Nanobody design against the quinol monooxygenase YgiN

An aspartate on a helix stands out in this site on Pseudomonas YgiN, its negative charge sitting beside a hydrophobic patch that stretches across to a beta strand. All structures and outcomes here were computed, so effects on binding are predictions, not measurements.

Target: MFDQTVTQLALIRSRRGRSDELGAQLSTLLQPAHAAPGCLHCAVQRDAGDADLWLVHAVWSSRDALMSYLGSPQAQVFSVIIDNCSARELELRTLEGTFAAQEAAQRCAA

Starting nanobody: DVQLQASGGGSVQAGGSLRLSCVASQNTSRFSIVGWYRQVPGSQRERVALILLEVPLYAGSVEGRFTISRDNAKNSIYLQMNNLKPEDSAVYYCRALRRRFYWGQGTQVTVSS

Here is the predicted structure of the unmutated complex.
């Protein structure tokens, strides 16, 4: 049986010429997500080989924690990205399974 | 490609209700995001409601009055609109994400005072 942690992955392809704008928009998610109850890890990264492709990766202590964050005002940035069409493609996955952090990660404090 | 067909618009008195429907040409279980937007002449389309994965999100102006839902068995997305106000008058569009974003045709909602 998996533990109760869940991972939200978003794979997002920008419109041509809009990659830096998309990255800036996605990066505004980091501080609110880090501050949200139950957020164990979050990152926004661009694919090293494809400058238009971004990954948002967030790990939550429970599905309830993820759902609470998604319904909060702090998660409205996804709505803005969706509304203003900075992204031309978007794939979302919610994954279940064990999360284990190697050496206490300090990225949430920075 | 995905085609979306919106229906259920009409005229109603303030305080009344309408239910919008949007039928997809493909299996809606694959949509990560479904939603409803509306547009008044001279303005850009605005978000009314989304389901982001399983979480419904609402514009503040409709929260508590509108309910978005979907029924994947019927490949359908719904918007239940209660306690309608004249300012809710607009053309309503459904929208869905299956890797790319798709729009339905509009359906007119007119709320008279």
């Amino acid at each position: 049986m998996f533990d109760q942690t869940v991972t939200q992955l978003a794979l997002i392809r920008s419109r041509r010429g809009r990659s830096d704008e998309l990255g800036a928009q996605l990066s505004t998610l980091l501080q609110p997500a880090h501050a949200a109850p139950g957020c164990l890890h979050c990152a926004v990264q661009r694919d090293a080989g494809d400058a238009d492709l971004w990954l948002v990766h967030a790990v939550w202590s429970s599905r309830d924690a993820l759902m609470s964050y998604l319904g909060s005002p702090q998660a409205q940035v996804f709505s803005v990205i969706i509304d203003n069409c900075s992204a031309r493609e978007l794939e979302l996955r919610t994954l279940e399974g064990t999360f284990a952090a190697q050496e206490a990660a300090q990225r949430c404090a920075a | 490609d995905v085609q979306l067909q919106a229906s259920g618009g009409g005229s109603v008195q303030a305080g009344g209700s309408l239910r919008l429907s949007c039928v997809a040409s493909q299996n809606t279980s694959r949509f990560s995001i479904v939603g409803w937007y509306r547009q008044v002449p001279g303005s850009q389309r605005e978000r009314v409601a989304l389901i982001l994965l399983e979480v419904p999100l609402y514009a503040g102006s409709v929260e508590g009055r509108f309910t978005i839902s979907r029924d994947n068995a019927k490949n359908s997305i719904y918007l239940q609109m209660n306690n309608l106000k004249p300012e809710d008058s607009a053309v309503y569009y459904c929208r869905a994400l299956r890797r790319r974003f798709y729009w339905g045709q509009g359906t007119q909602v007119t709320v008279s005072s």

Numbering is sequential along each chain, not an antibody scheme. That aspartate, target D83, initially met binder framework residues Y37 and R47, while the binder's CDR3 lay along target R88 to L90. Swaps are always in the binder, and each trial was built on and compared with the best design so far, initially the starting one.

Trial 1. T28->V + P56->I + L97->G + R98->D spanned all three CDRs, but only L97 had a steady contact, against target L90. Predicted binding was essentially unchanged, and the swaps were dropped. G97 lost that contact, and D98 only grazed target L90 and E91. Either the loss cost little or another swap offset it.

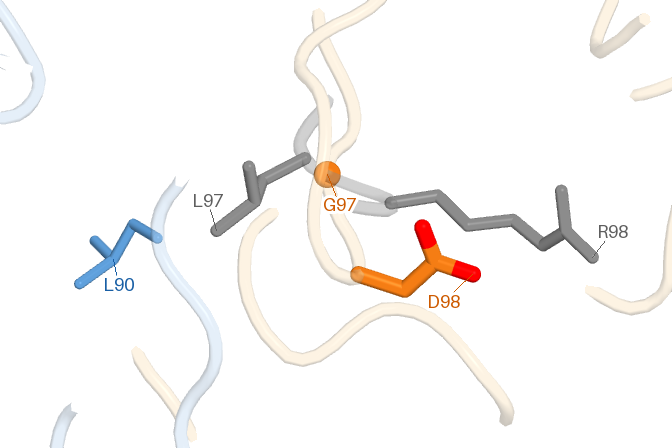
R98->D and L97->G near target L90, with old side chains gray, new ones orange and target residues blue. These views use one predicted model apiece and draw its polar contacts as dashes; the text follows the consensus of the predictions, so the two can differ.

Trial 2. R100->L removed a CDR3 arginine that formed a salt bridge with target E89 but also lay near target R88. The modelled interface held level, so the starting design stayed. Leucine still rested on E89, and losing an attraction and a repulsion together may have evened out.

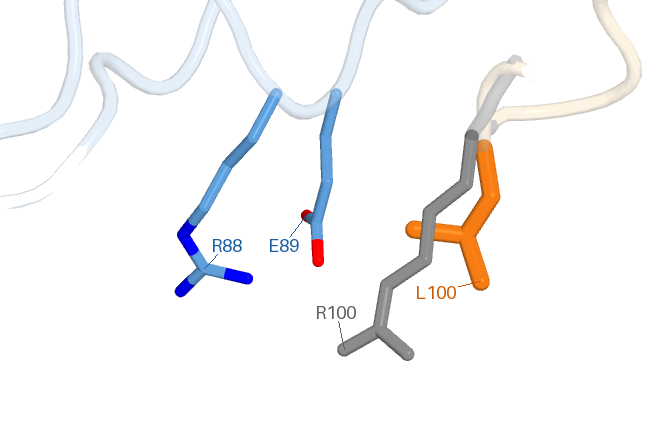
R100->L beside target R88 and E89.

Trial 3. R95->V replaced a CDR3 residue hydrogen-bonded to the backbone of target I82. Expected affinity hardly moved, and the swap was not kept. Valine made no steady contact, and binder R47 lost its salt bridge to target D83, suggesting neither link was essential here.

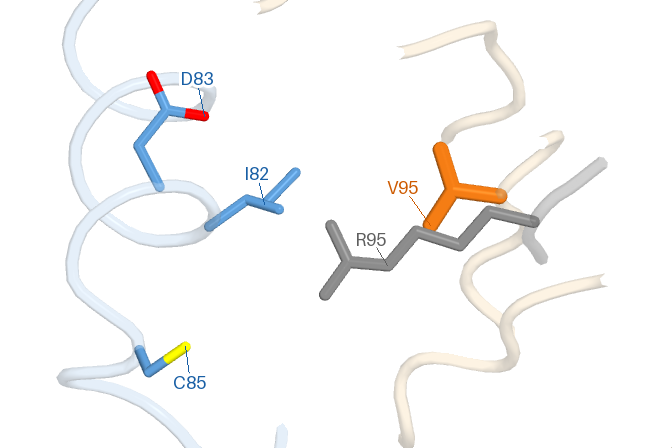
R95->V with target I82, D83 and C85.

Trial 4. L50->I + V55->S altered CDR2, where L50 brushed target S79 and V55 sat on target M67 and L70. The pair performed about the same in silico and was set aside. S55 reached only L70, but binder L57 gained packing on target A75 and Q76, possibly compensating.

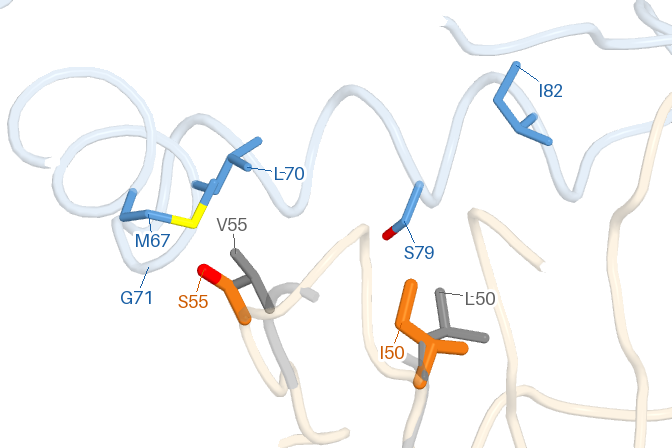
V55->S and L50->I near target M67, L70 and S79.

Trial 5. S32->H + L57->Q changed a CDR1 serine lying against target L92 and a CDR2 leucine skimming target L70. The modelled interface improved, making this the best design so far. H32 packed on target E91 and L92 and hydrogen-bonded to the L92 backbone. Q57 touched target Q76 and hydrogen-bonded to target S79 and the L70 backbone. Both plausibly satisfied exposed polar groups, though their shares cannot be separated.

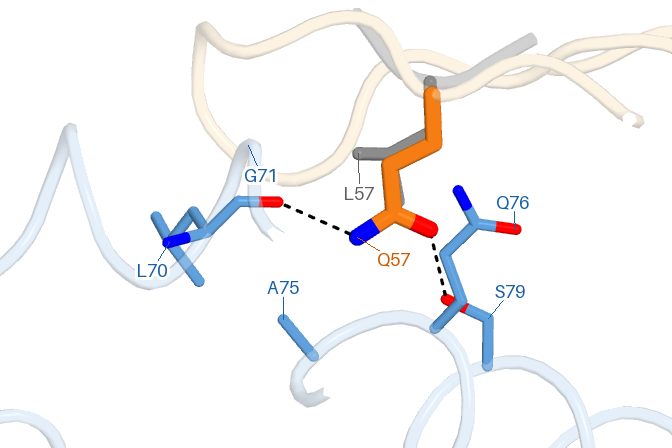
L57->Q among target L70, Q76 and S79.

Trial 6. H32->T + I33->L + L53->E + R100->E involved H32's contacts with target E91 and L92, and L53's with target L70 and L92. I33 lightly touched target L90, and R100 target R88 and E89. The set was predicted to weaken binding and was discarded. T32 lacked the backbone hydrogen bond, E53 put a charge against L92, and E100 sat near the likewise negative E89. Any of these could have contributed.

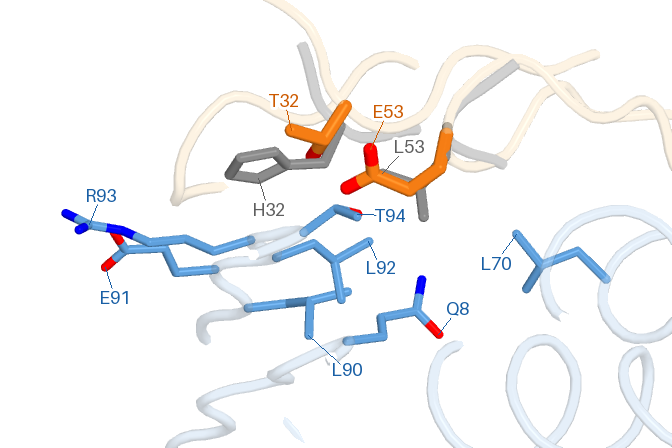
L53->E and H32->T near target L70, E91 and L92.

Trial 7. V55->L enlarged the CDR2 side chain on target M67 and L70. It underperformed in silico and was not adopted. Leucine reached the same partners, but binder L52 lost target L70 and binder L53 lost target L92. In this setting, the extra bulk may have displaced the loop.

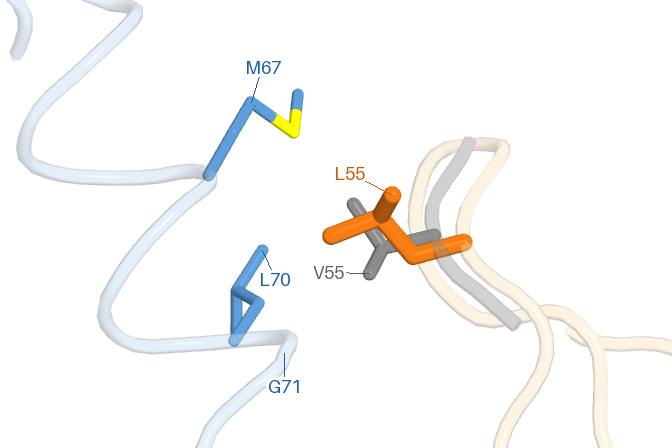
V55->L against target M67, L70 and G71.

Trial 8. L52->F + R98->G + R100->W + F101->L came next. L52 lay on target L70 and F78, and F101 on target I82 and R88, while the arginines only grazed the strand. The modelled interface deteriorated, so none was kept. F52 added target L92, G98 made a backbone hydrogen bond with target L90, and W100 met target E89. However, L101 no longer reached I82, one possible cause.

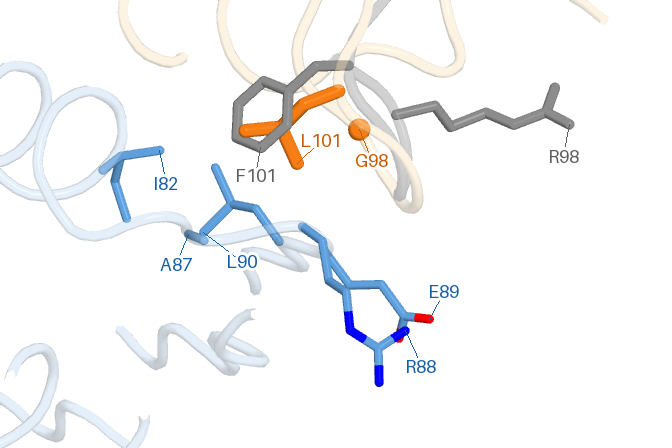
F101->L and R98->G near target I82, R88 and L90.

Trial 9. I33->G + L53->Y + Y58->I + R98->G replaced two residues with a light touch on target L90 (I33 and R98), L53 on target L70 and L92, and Y58, which had a backbone hydrogen bond to target Q76. The combination was expected to reduce affinity and was dropped. G33 and I58 made no steady contact, and Y53 traded both leucines for packing and a hydrogen bond at target T94. That bond and G98's backbone link to L90 apparently did not repay the losses.

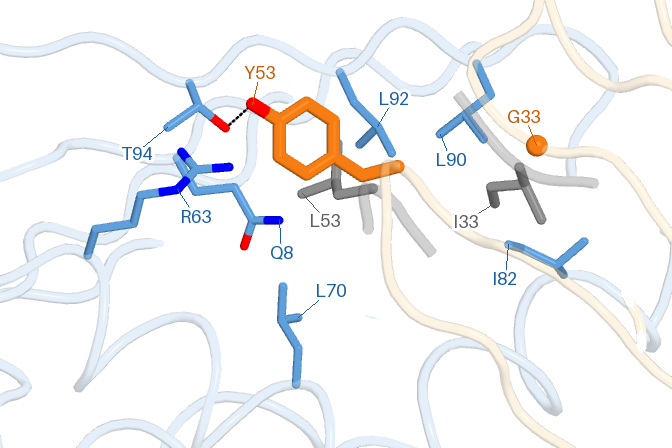
L53->Y and I33->G near target L70, L90, L92 and T94.

Trial 10. Q57->N + F101->Y shortened the residue hydrogen-bonded to target L70 and S79 and added a hydroxyl to the ring on target I82 and R88. This was predicted to impair binding severely and was rejected. N57 touched only target Q76, probably being too short for its former bonds. Y101 retained its packing and hydrogen-bonded to the I82 backbone, though a cost from placing its hydroxyl there cannot be excluded.

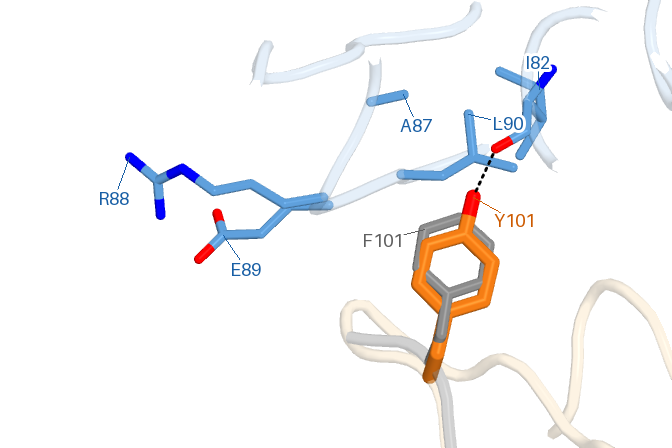
F101->Y beside target I82, A87 and R88.

Trial 11. L97->I moved the branch point of the CDR3 side chain resting on target L90. It was predicted to strengthen binding and became the best design so far. I97 stayed on L90, binder I33 joined it, and binder F101 gained target A87 and E89. Isoleucine's shape probably let its neighbors settle closer.

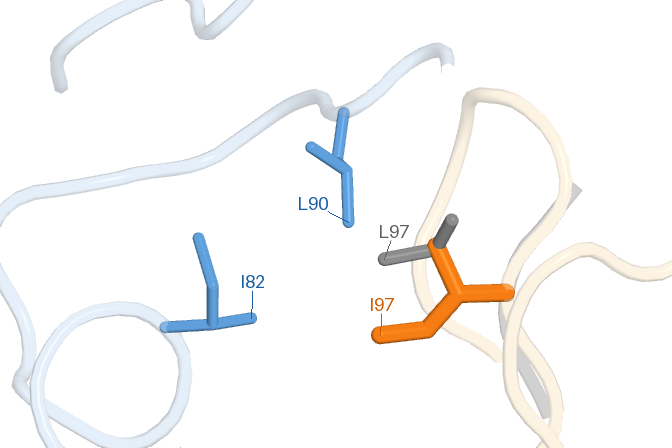
L97->I with target I82 and L90.

Trial 12. V55->L + R95->L + R98->D + R100->L combined one CDR2 swap with three in CDR3. V55 lay on target M67 and L70, R95 now formed a salt bridge with target D83, R98 brushed target L90 and E91, and R100 had no steady partner. The combination outperformed in silico and was carried forward. L55 and D98 had the same partners as before, L95 grazed target I82, and L100 packed on target E89. Binder I33 gained target I82 and L92, and binder Y37 gained I82, although Q57 lost its bond to the L70 backbone. Closer hydrophobic packing may explain the gain, but no single swap can be credited, and V55->L alone had underperformed in trial 7.

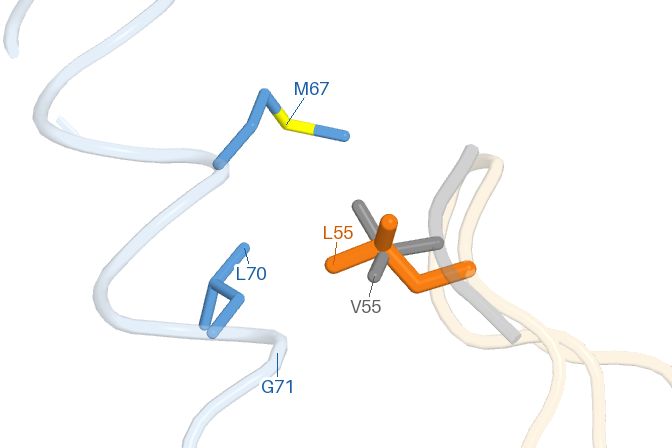
V55->L near target M67, L70 and G71.

Trial 13. L55->Y put an aromatic ring where leucine met target M67 and L70. The modelled interface deteriorated, and leucine stayed. Tyrosine held both contacts and added target G71, so the contacts do not explain the result, although the ring may have fitted the helix surface poorly.

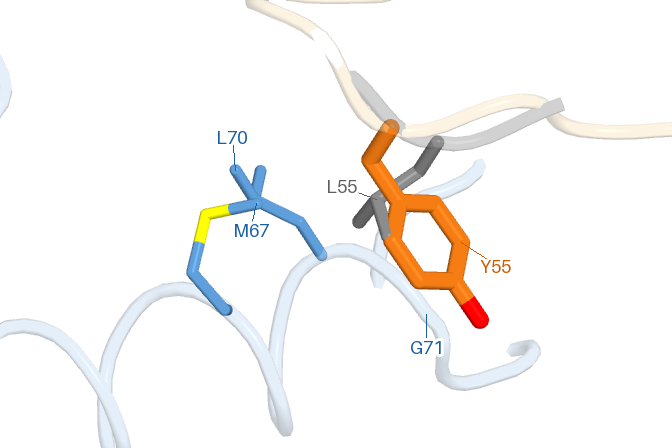
L55->Y against target M67, L70 and G71.

Trial 14. L53->R introduced a charge at the CDR2 position covering target L92. Expected to reduce affinity, it was not retained. Arginine still touched L92 and hydrogen-bonded to target T94. Moving a charged group out of water beside a leucine probably cost more than the bond returned.

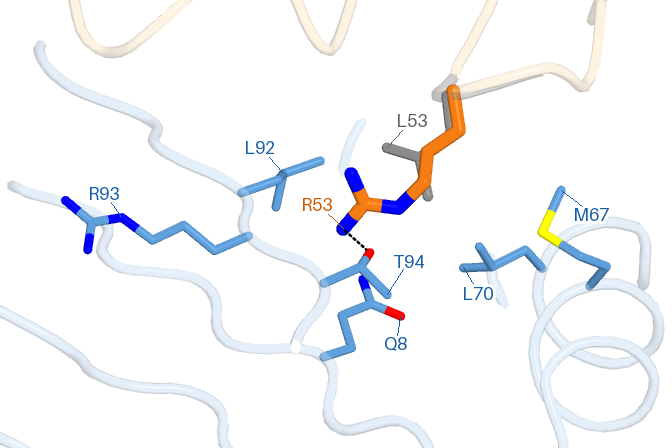
R53, from L53->R, near target L92 and T94.

Trial 15. L50->I + R99->L altered L50, now packed on target S79, and R99, which touched target E89 and E91, formed a salt bridge with E89 and paired with the target L90 backbone. The pair was predicted to weaken binding and was discarded. L99 preserved the backbone bond but lost E91 and the salt bridge, while I50 only skimmed S79. Since L50->I was tolerated in trial 4, albeit in another setting, the lost charge is the likelier cause.

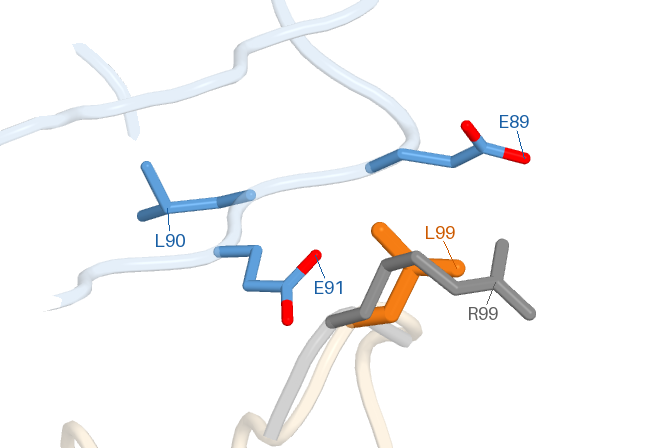
R99->L along target E89, L90 and E91.

Trial 16. F101->H exchanged the ring spanning target I82, R88, E89 and L90 for a smaller, polar one. The variant underperformed in silico, so phenylalanine remained. Histidine touched only E89, probably lacking the size and hydrophobicity to cover I82 and L90.

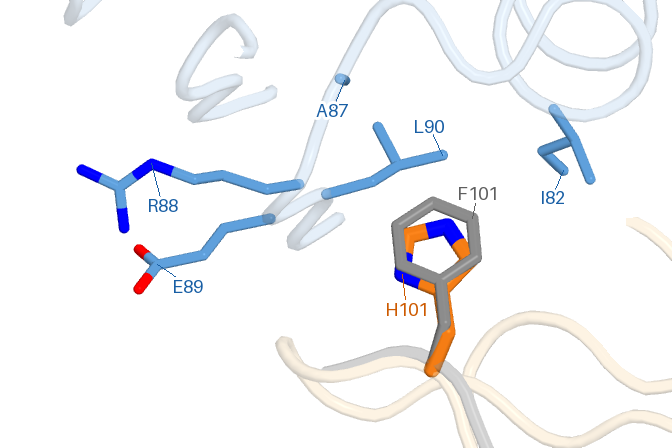
F101->H among target I82, R88, E89 and L90.

Trial 17. T28->V changed a CDR1 residue with no steady target contact. Predicted binding stayed level, and the swap was left out. Valine found no partner either, as suits a position outside the interface.

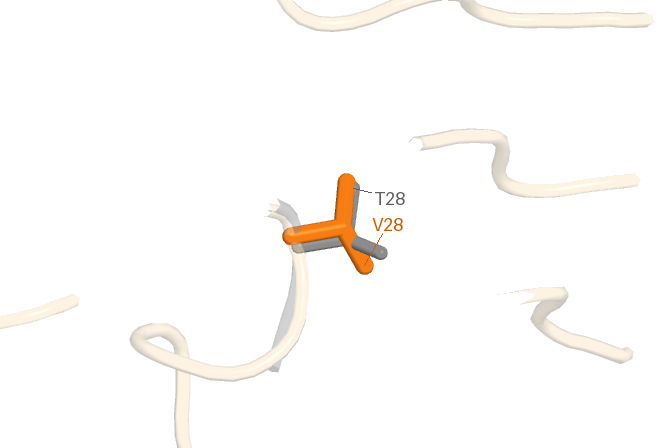
T28->V, with no target residue close enough to be drawn.

Trial 18. H32->M + L53->H + I97->Y + D98->H replaced H32 and L53 on target L92, I97 on target I82 and L90, and D98 at the fringe of target L90 and E91. The modelled interface deteriorated sharply, and the set was rejected. No reliable binding arrangement emerged, so new contacts cannot be described. Disturbing several strand contacts at once may have been too much.

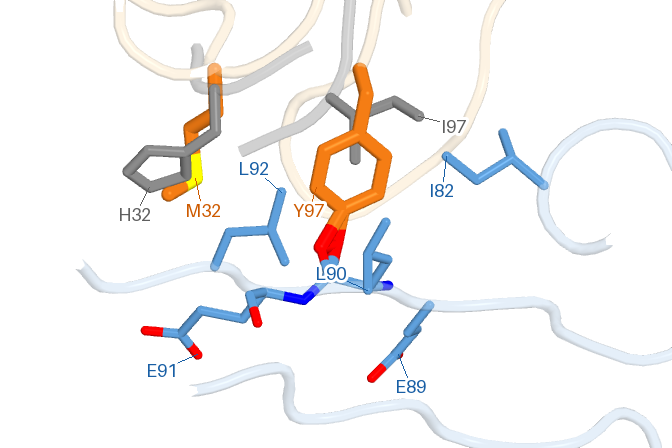
I97->Y and H32->M near target I82, L90 and L92.

The overall best came from trial 12 and carried S32->H + V55->L + L57->Q + R95->L + L97->I + R98->D + R100->L. Its interface was confidently modelled, and it far outperformed the start in silico.

Final nanobody: DVQLQASGGGSVQAGGSLRLSCVASQNTSRFHIVGWYRQVPGSQRERVALILLELPQYAGSVEGRFTISRDNAKNSIYLQMNNLKPEDSAVYYCLAIDRLFYWGQGTQVTVSS

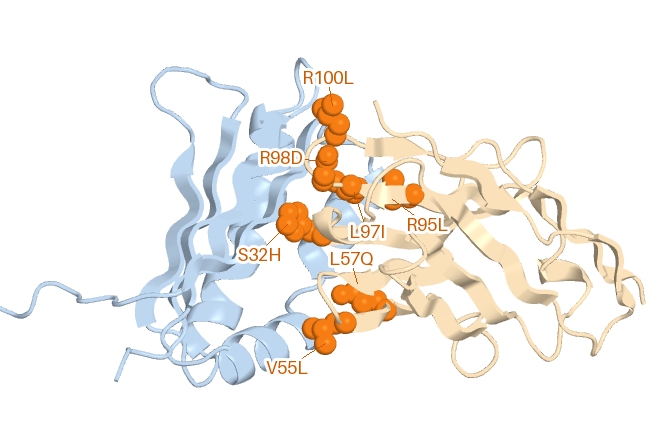
The final complex, with the target pale blue, the binder pale orange and side chains that differ from the start as orange spheres.

For this target, the predictions favor hydrophobic cover over I82, L90 and L92, supplied by binder I33, L53, I97 and F101. Isoleucine suited position 97, phenylalanine 101 and leucine 53. Target M67 and L70 favored an aliphatic residue at binder 55, with the choice between valine and leucine depending on the surrounding design.

Around that patch, the models favor matched polar partners: binder H32 for the target L92 backbone, binder R99 for target E89 and the L90 backbone, and binder Y37 and R47 for target D83. Binder E54 also paired with target R63, though it was never varied. Glutamine at binder 57 belonged to an improving pair, but its hydrogen bonds did not persist in the final model. Arginine was dispensable at binder 95 and 100.

The predictions argue against charge at binder 53, tyrosine at 55 and histidine at 101, and more tentatively against shortening Q57 or removing the charge of R99.